Researcher: An arginine stands beside a patch of valine, alanine and isoleucine on our target, a KfrA N-terminal DNA-binding domain-containing protein from Vibrio.

The target sequence is: MLTQDVSHELTEVLQQIQSEGKEPTVALVRARLNTFVPIPALIKVIKDWKHSKHVPKVEVSAKEINSDEKIAKLEKQITDLTMRLDKLEKKFSQS

The starting design, a 70-residue minibinder, is: SLRMYRIVLRDLEQMAQAYAADPDVSDAEARREVRDYIRVNLPGMSDRRVERLVERFFRRFRELARALAQ

How do they meet?

Modeller: All structures and binding outcomes here are computed predictions, and none has been measured. That arginine, target R30, forms a salt bridge with binder D11 on helix 1 and a hydrogen bond with binder Y37 on helix 2, whose ring lies against target V26, A27 and I39. Binder D11, Q14 and M15 also touch target I39, while the binder's loop residues D22 and D24 pair with target K47.

Researcher: What does M4->R + D11->E + Y19->M + R49->E do to the binder?

Modeller: It ranks far worse, with no reliable placement on the target. The mutations lengthen the acid facing target R30 and remove the ring against target I43. Binder M4 on helix 1 and R49 on helix 3 have no stable contacts to lose, but no single cause can be isolated.

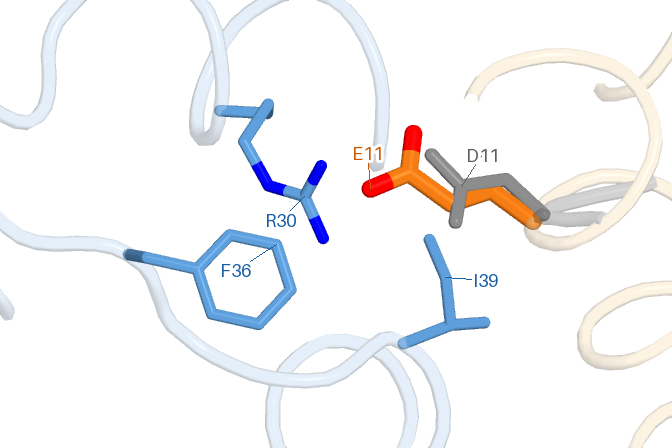
D11->E on the earlier pose, with the old side chain gray, the new one orange and target R30, F36 and I39 blue. Throughout, dashed lines are the polar contacts of just the one model drawn; only those that persist from model to model count as bonds in the text.

Researcher: And L2->R + R6->A + Y19->M + Y37->F?

Modeller: That ranks worse. Phenylalanine keeps the hydrophobic contacts but lacks the hydroxyl that bonds to target R30, and methionine only grazes target I43. Either loss could matter, despite a new salt bridge from binder R32 to target E23 as the binder moves. Binder positions 2 and 6 stay unengaged.

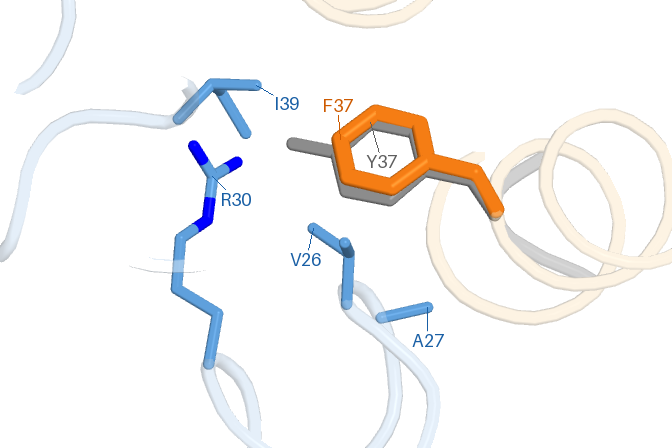
Y37->F overlaid on the new pose, beside target V26, A27, R30 and I39.

Researcher: How about Y5->V + R10->S + D11->V + R56->V?

Modeller: This step is computed to be strongly unfavorable, and no convincing complex emerges. Of the replaced residues, only D11 has substantial target contacts. Valine cannot pair with target R30, which is a plausible cause.

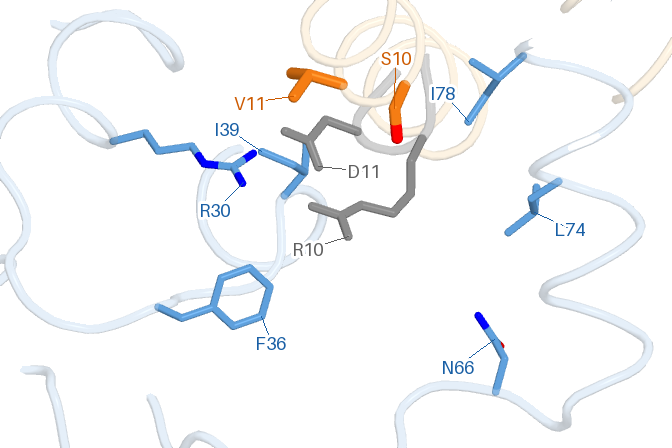
D11->V and R10->S, with target residues including R30, F36 and I39.

Researcher: On helix 2, what about D36->E + V40->M?

Modeller: It ranks about the same and is not kept. Glutamate preserves the hydrogen bond to target T25 and adds packing against target T25 and A27. Methionine extends from target A27 to L28. The extra contact brings no clear gain.

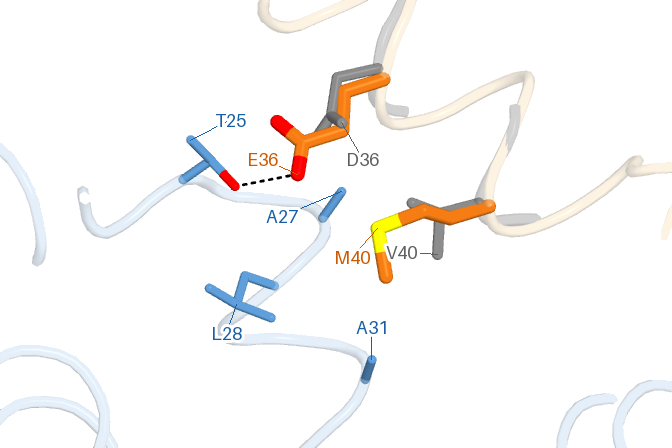
D36->E and V40->M overlaid near target T25, A27, L28 and A31.

Researcher: What comes of M4->R + D11->E + Y19->M + E63->R?

Modeller: It ranks worse. In a shifted arrangement, glutamate still pairs with target R30, but methionine hardly reaches target I43, so losing the broad aromatic ring may be the cost. Neither new arginine holds a target contact.

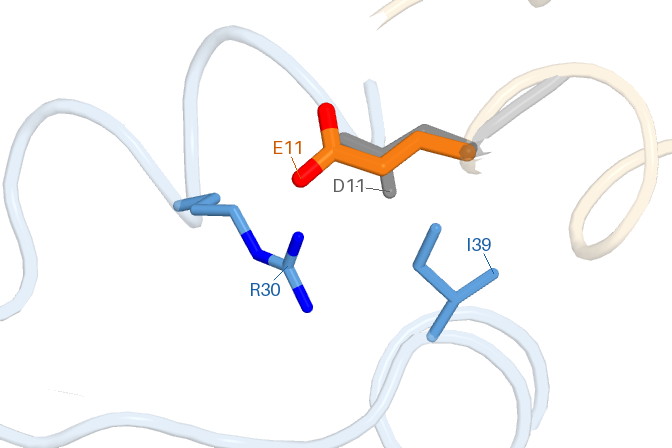
D11->E overlaid on the new pose, with target R30 and I39.

Researcher: And Q14->S + Q17->W + D36->L + F57->H?

Modeller: The combination is computed to be unfavorable. Leucine rests against target T25 and A27 but cannot hydrogen-bond to the threonine's hydroxyl, suggesting that an acceptor suits this spot. Serine still touches target I39, while binder positions 17 and 57 make no lasting contact.

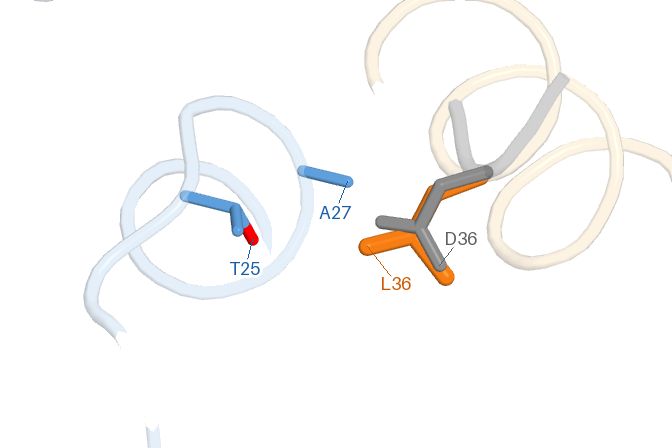
D36->L overlaid beside target T25 and A27.

Researcher: What happens with E33->H + Y37->V?

Modeller: The design ranks far worse and has no dependable docking position. Binder E33 only brushes target T25 and V26, so I suspect the tyrosine's loss more. Valine has neither its reach across the hydrophobic patch nor its hydroxyl.

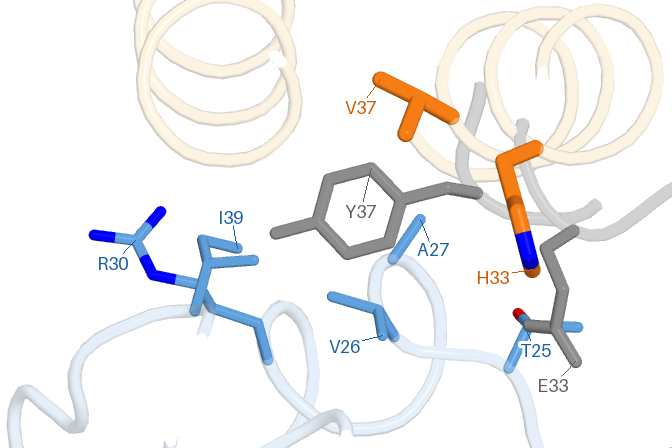
E33->H and Y37->V, with target T25, V26, A27, R30 and I39.

Researcher: And D11->G + D22->L?

Modeller: That is computed to be highly unfavorable, leaving the placement uncertain. It removes acids that pair with target R30 and K47, and flexible glycine may also destabilize helix 1.

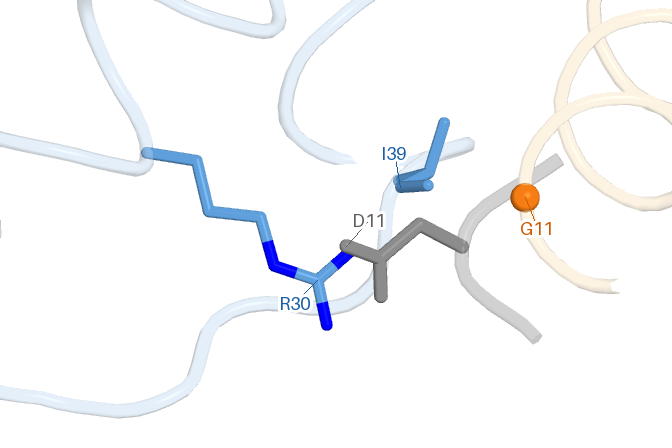
D11->G beside target R30 and I39.

Researcher: How does Q14->F + Q17->T + E33->N + Y37->L fare?

Modeller: It ranks far worse, without a trustworthy complex. Leucine is hydrophobic, but it cannot reproduce tyrosine's flat ring or its bond to target R30. A bulky phenylalanine next to target I39 could contribute too.

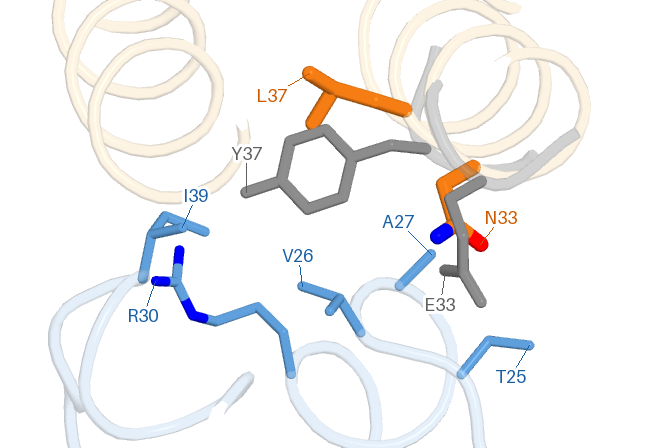
Y37->L and E33->N on the earlier pose, with target T25, V26, A27, R30 and I39.

Researcher: What about R10->M + R49->W?

Modeller: The pair ranks far worse, and the binder finds no settled position. The old contacts do not explain this: binder R10 only skims target F36 and N66, and binder R49 has no steady target partner.

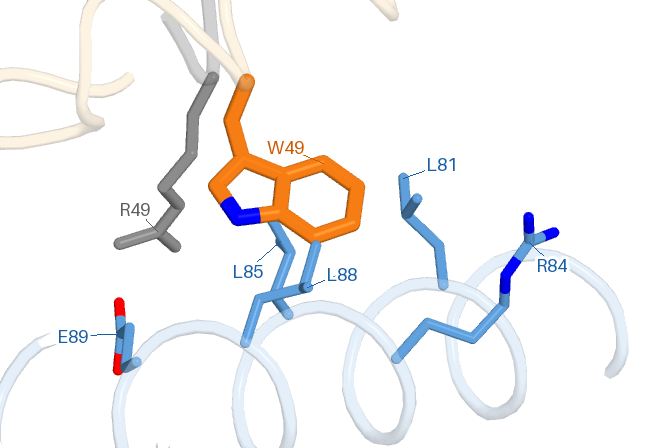
R49->W, with target L81, R84, L85, L88 and E89.

Researcher: And E33->Q + Y37->F?

Modeller: This is computed to be unfavorable. The binder shifts, with glutamine touching target T25 and bonding to the backbone of target V26. Phenylalanine loses both the bond to target R30 and the contact with target I39, again suggesting that the hydroxyl matters.

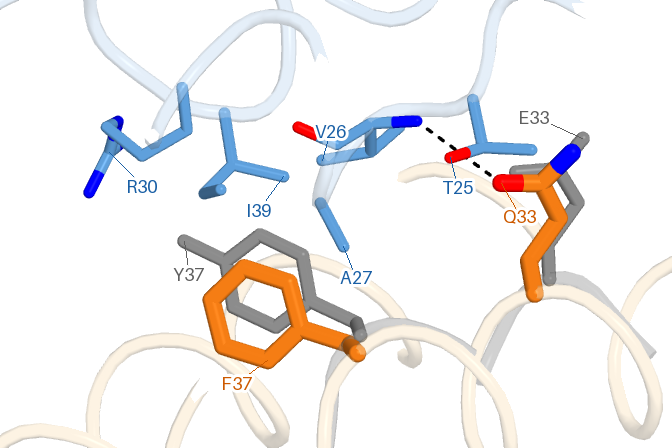
E33->Q and Y37->F near target T25, V26, A27, R30 and I39.

Researcher: What of R10->T + M15->L + E33->Y + L53->I?

Modeller: It ranks far worse, with no credible bound arrangement. Branched leucine might fit against target I39 less well than flexible methionine, or tyrosine might crowd target T25, but both are guesses.

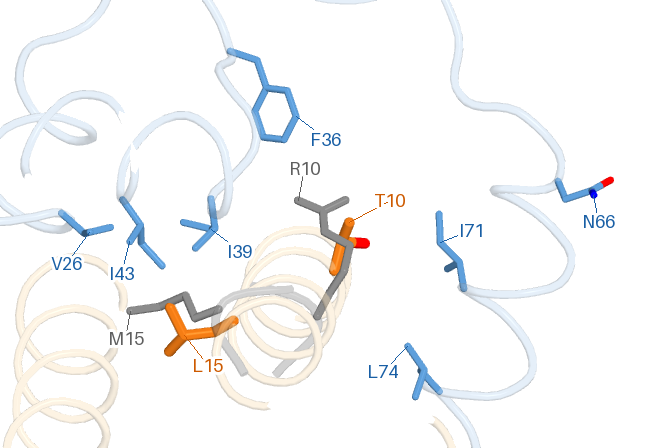
R10->T and M15->L, with target residues including V26, F36, I39 and I43.

Researcher: Within helix 1, how does R10->H + E13->D do?

Modeller: It ranks worse. The binder repositions, and histidine meets target L74 and I78 in place of arginine's glancing contacts with target F36 and N66. Aspartate contacts nothing steadily. It favors helices less than glutamate does, but the contacts leave the cause open.

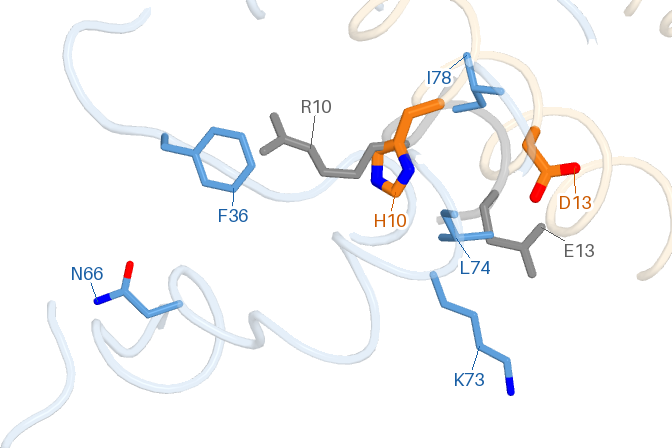
R10->H and E13->D, with target F36, N66, K73, L74 and I78.

Researcher: And D36->E + F58->H?

Modeller: This ranks better and becomes the best design so far, so both mutations carry forward. The longer acid keeps its bond to target T25 while lying against target T25 and A27, and binder E33 gains a bond to the backbone of target V26. Histidine, on helix 3, makes no stable target contact. Still, D36->E gives no clear gain alongside V40->M, so it cannot take sole credit.

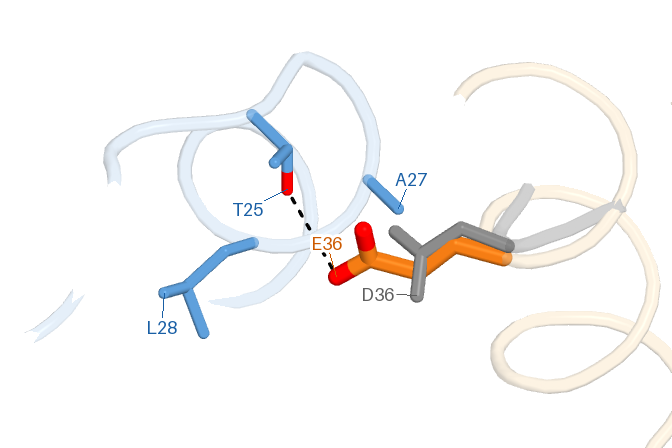
D36->E overlaid on the new pose, near target T25, A27 and L28.

Researcher: From that design, what does Q14->F + Y37->V do?

Modeller: It is computed to be strongly unfavorable, and the docking becomes unreliable. Both replaced residues touch target I39, and the tyrosine also engages target V26, A27 and R30. This matches the earlier combinations that remove its ring.

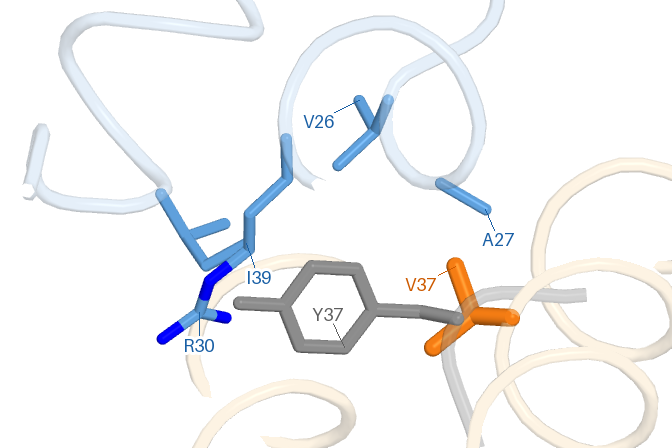
Y37->V beside target V26, A27, R30 and I39.

Researcher: And D11->E + Y19->F?

Modeller: That ranks far worse, although the salt bridge to target R30 and the packing against target I43 survive. Glutamate sits near the negative charge of target E69, so repulsion may contribute, but its effect cannot be separated from the loss of the tyrosine hydroxyl.

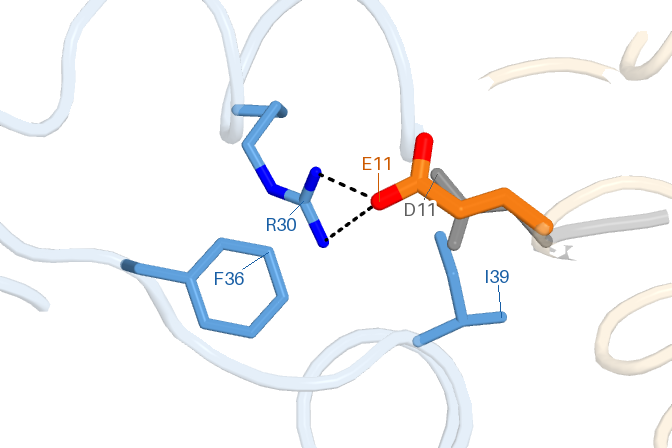
D11->E, with target R30, F36 and I39.

Researcher: What about S1->G + D11->L + E33->Q + E36->D?

Modeller: The step is computed to be very unfavorable, with no well-defined complex. Leucine cannot offer target R30 a charge, and aspartate shortens the side chain against target T25 and A27. Those seem likelier causes than losing binder S1's faint contact with target E75.

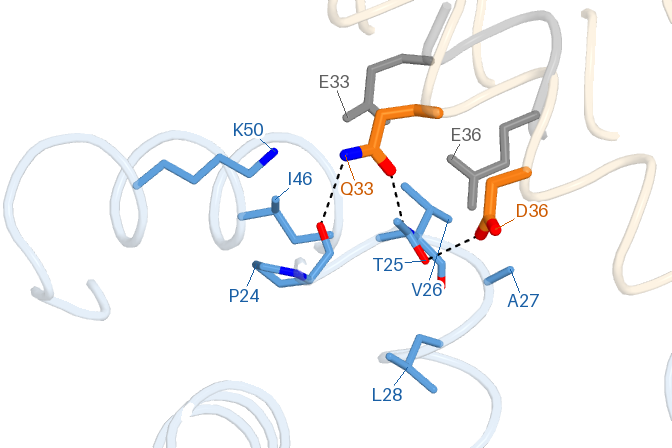
E33->Q and E36->D, with target residues including T25, V26, A27 and L28.

Researcher: How does M4->R + A18->T + E33->Q + V40->M compare?

Modeller: It ranks better, and all four mutations join the best design so far. On helix 1, arginine turns a marginal contact with target A72 into a backbone hydrogen bond and lies against target K76. Threonine packs against target I43, which alanine scarcely reaches. On helix 2, glutamine keeps glutamate's contacts without the charge, and methionine adds target L28.

Broader coverage may explain the gain. However, all but A18->T also appear in steps that bring no improvement, and none is tested alone.

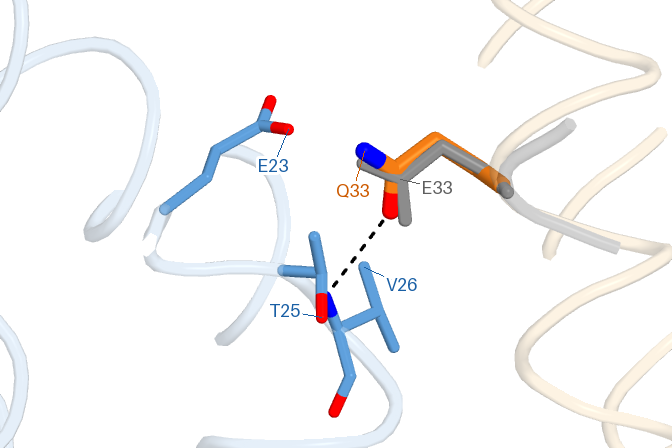
E33->Q near target E23, T25 and V26.

Researcher: And I7->R + D11->E + Y37->F + H58->F?

Modeller: It ranks far worse. Arginine trades isoleucine's packing against target D68 and E69 for a salt bridge with target E75. As the binder moves, its R3 loses target I71 and its R10 loses target E69. Binder E11 still pairs with target R30, but binder F37 cannot hydrogen-bond to it, and binder position 58 remains unengaged. The new contacts apparently do not offset these losses.

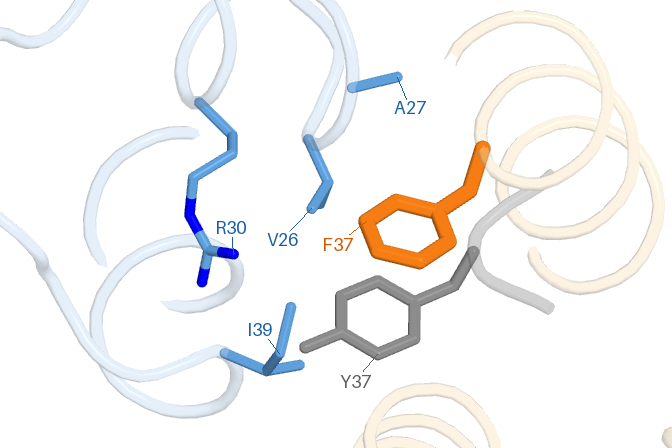
Y37->F, with target V26, A27, R30 and I39.

Researcher: Which design is best overall?

Modeller: The one carrying M4->R + A18->T + E33->Q + D36->E + V40->M + F58->H. It ranks far better than the start, and its interface is predicted with confidence.

Its sequence is: SLRRYRIVLRDLEQMAQTYAADPDVSDAEARRQVREYIRMNLPGMSDRRVERLVERFHRRFRELARALAQ

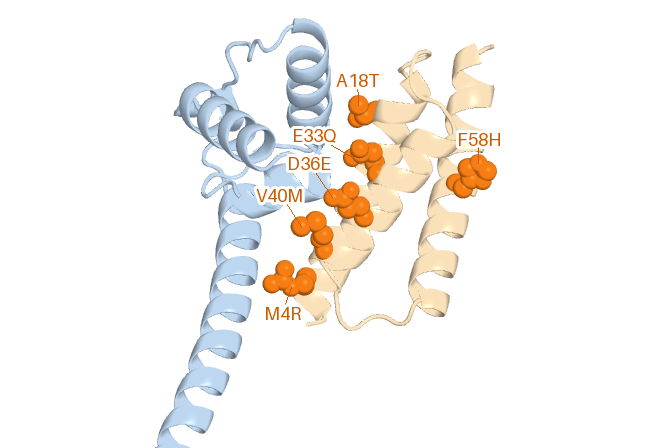
The final complex, with the target pale blue, the binder pale orange and side chains that differ from the start as orange spheres.

Researcher: So what does this target want from a binder?

Modeller: The predictions favor a short acid at binder position 11 and a tyrosine at 37, both engaging target R30, with the ring covering target V26, A27 and I39. Around them, the favored design has binder Q14 and M15 against target I39, binder T18 and Y19 against target I43, and loop acids facing target K47.

On helix 2, they favor hydrogen-bonding side chains at binder positions 33 and 36 for the target's V26 backbone and T25, and accommodate methionine at 40 against target A27 and L28. Binder R3, R4, I7 and R10 add positive charge and packing along the target helix from D68 to K76.

They disfavor replacing binder D11 or Y37, even conservatively, replacing binder R10 or Y19, and putting leucine at binder position 36. Because every step combines mutations, these preferences are inferred rather than isolated.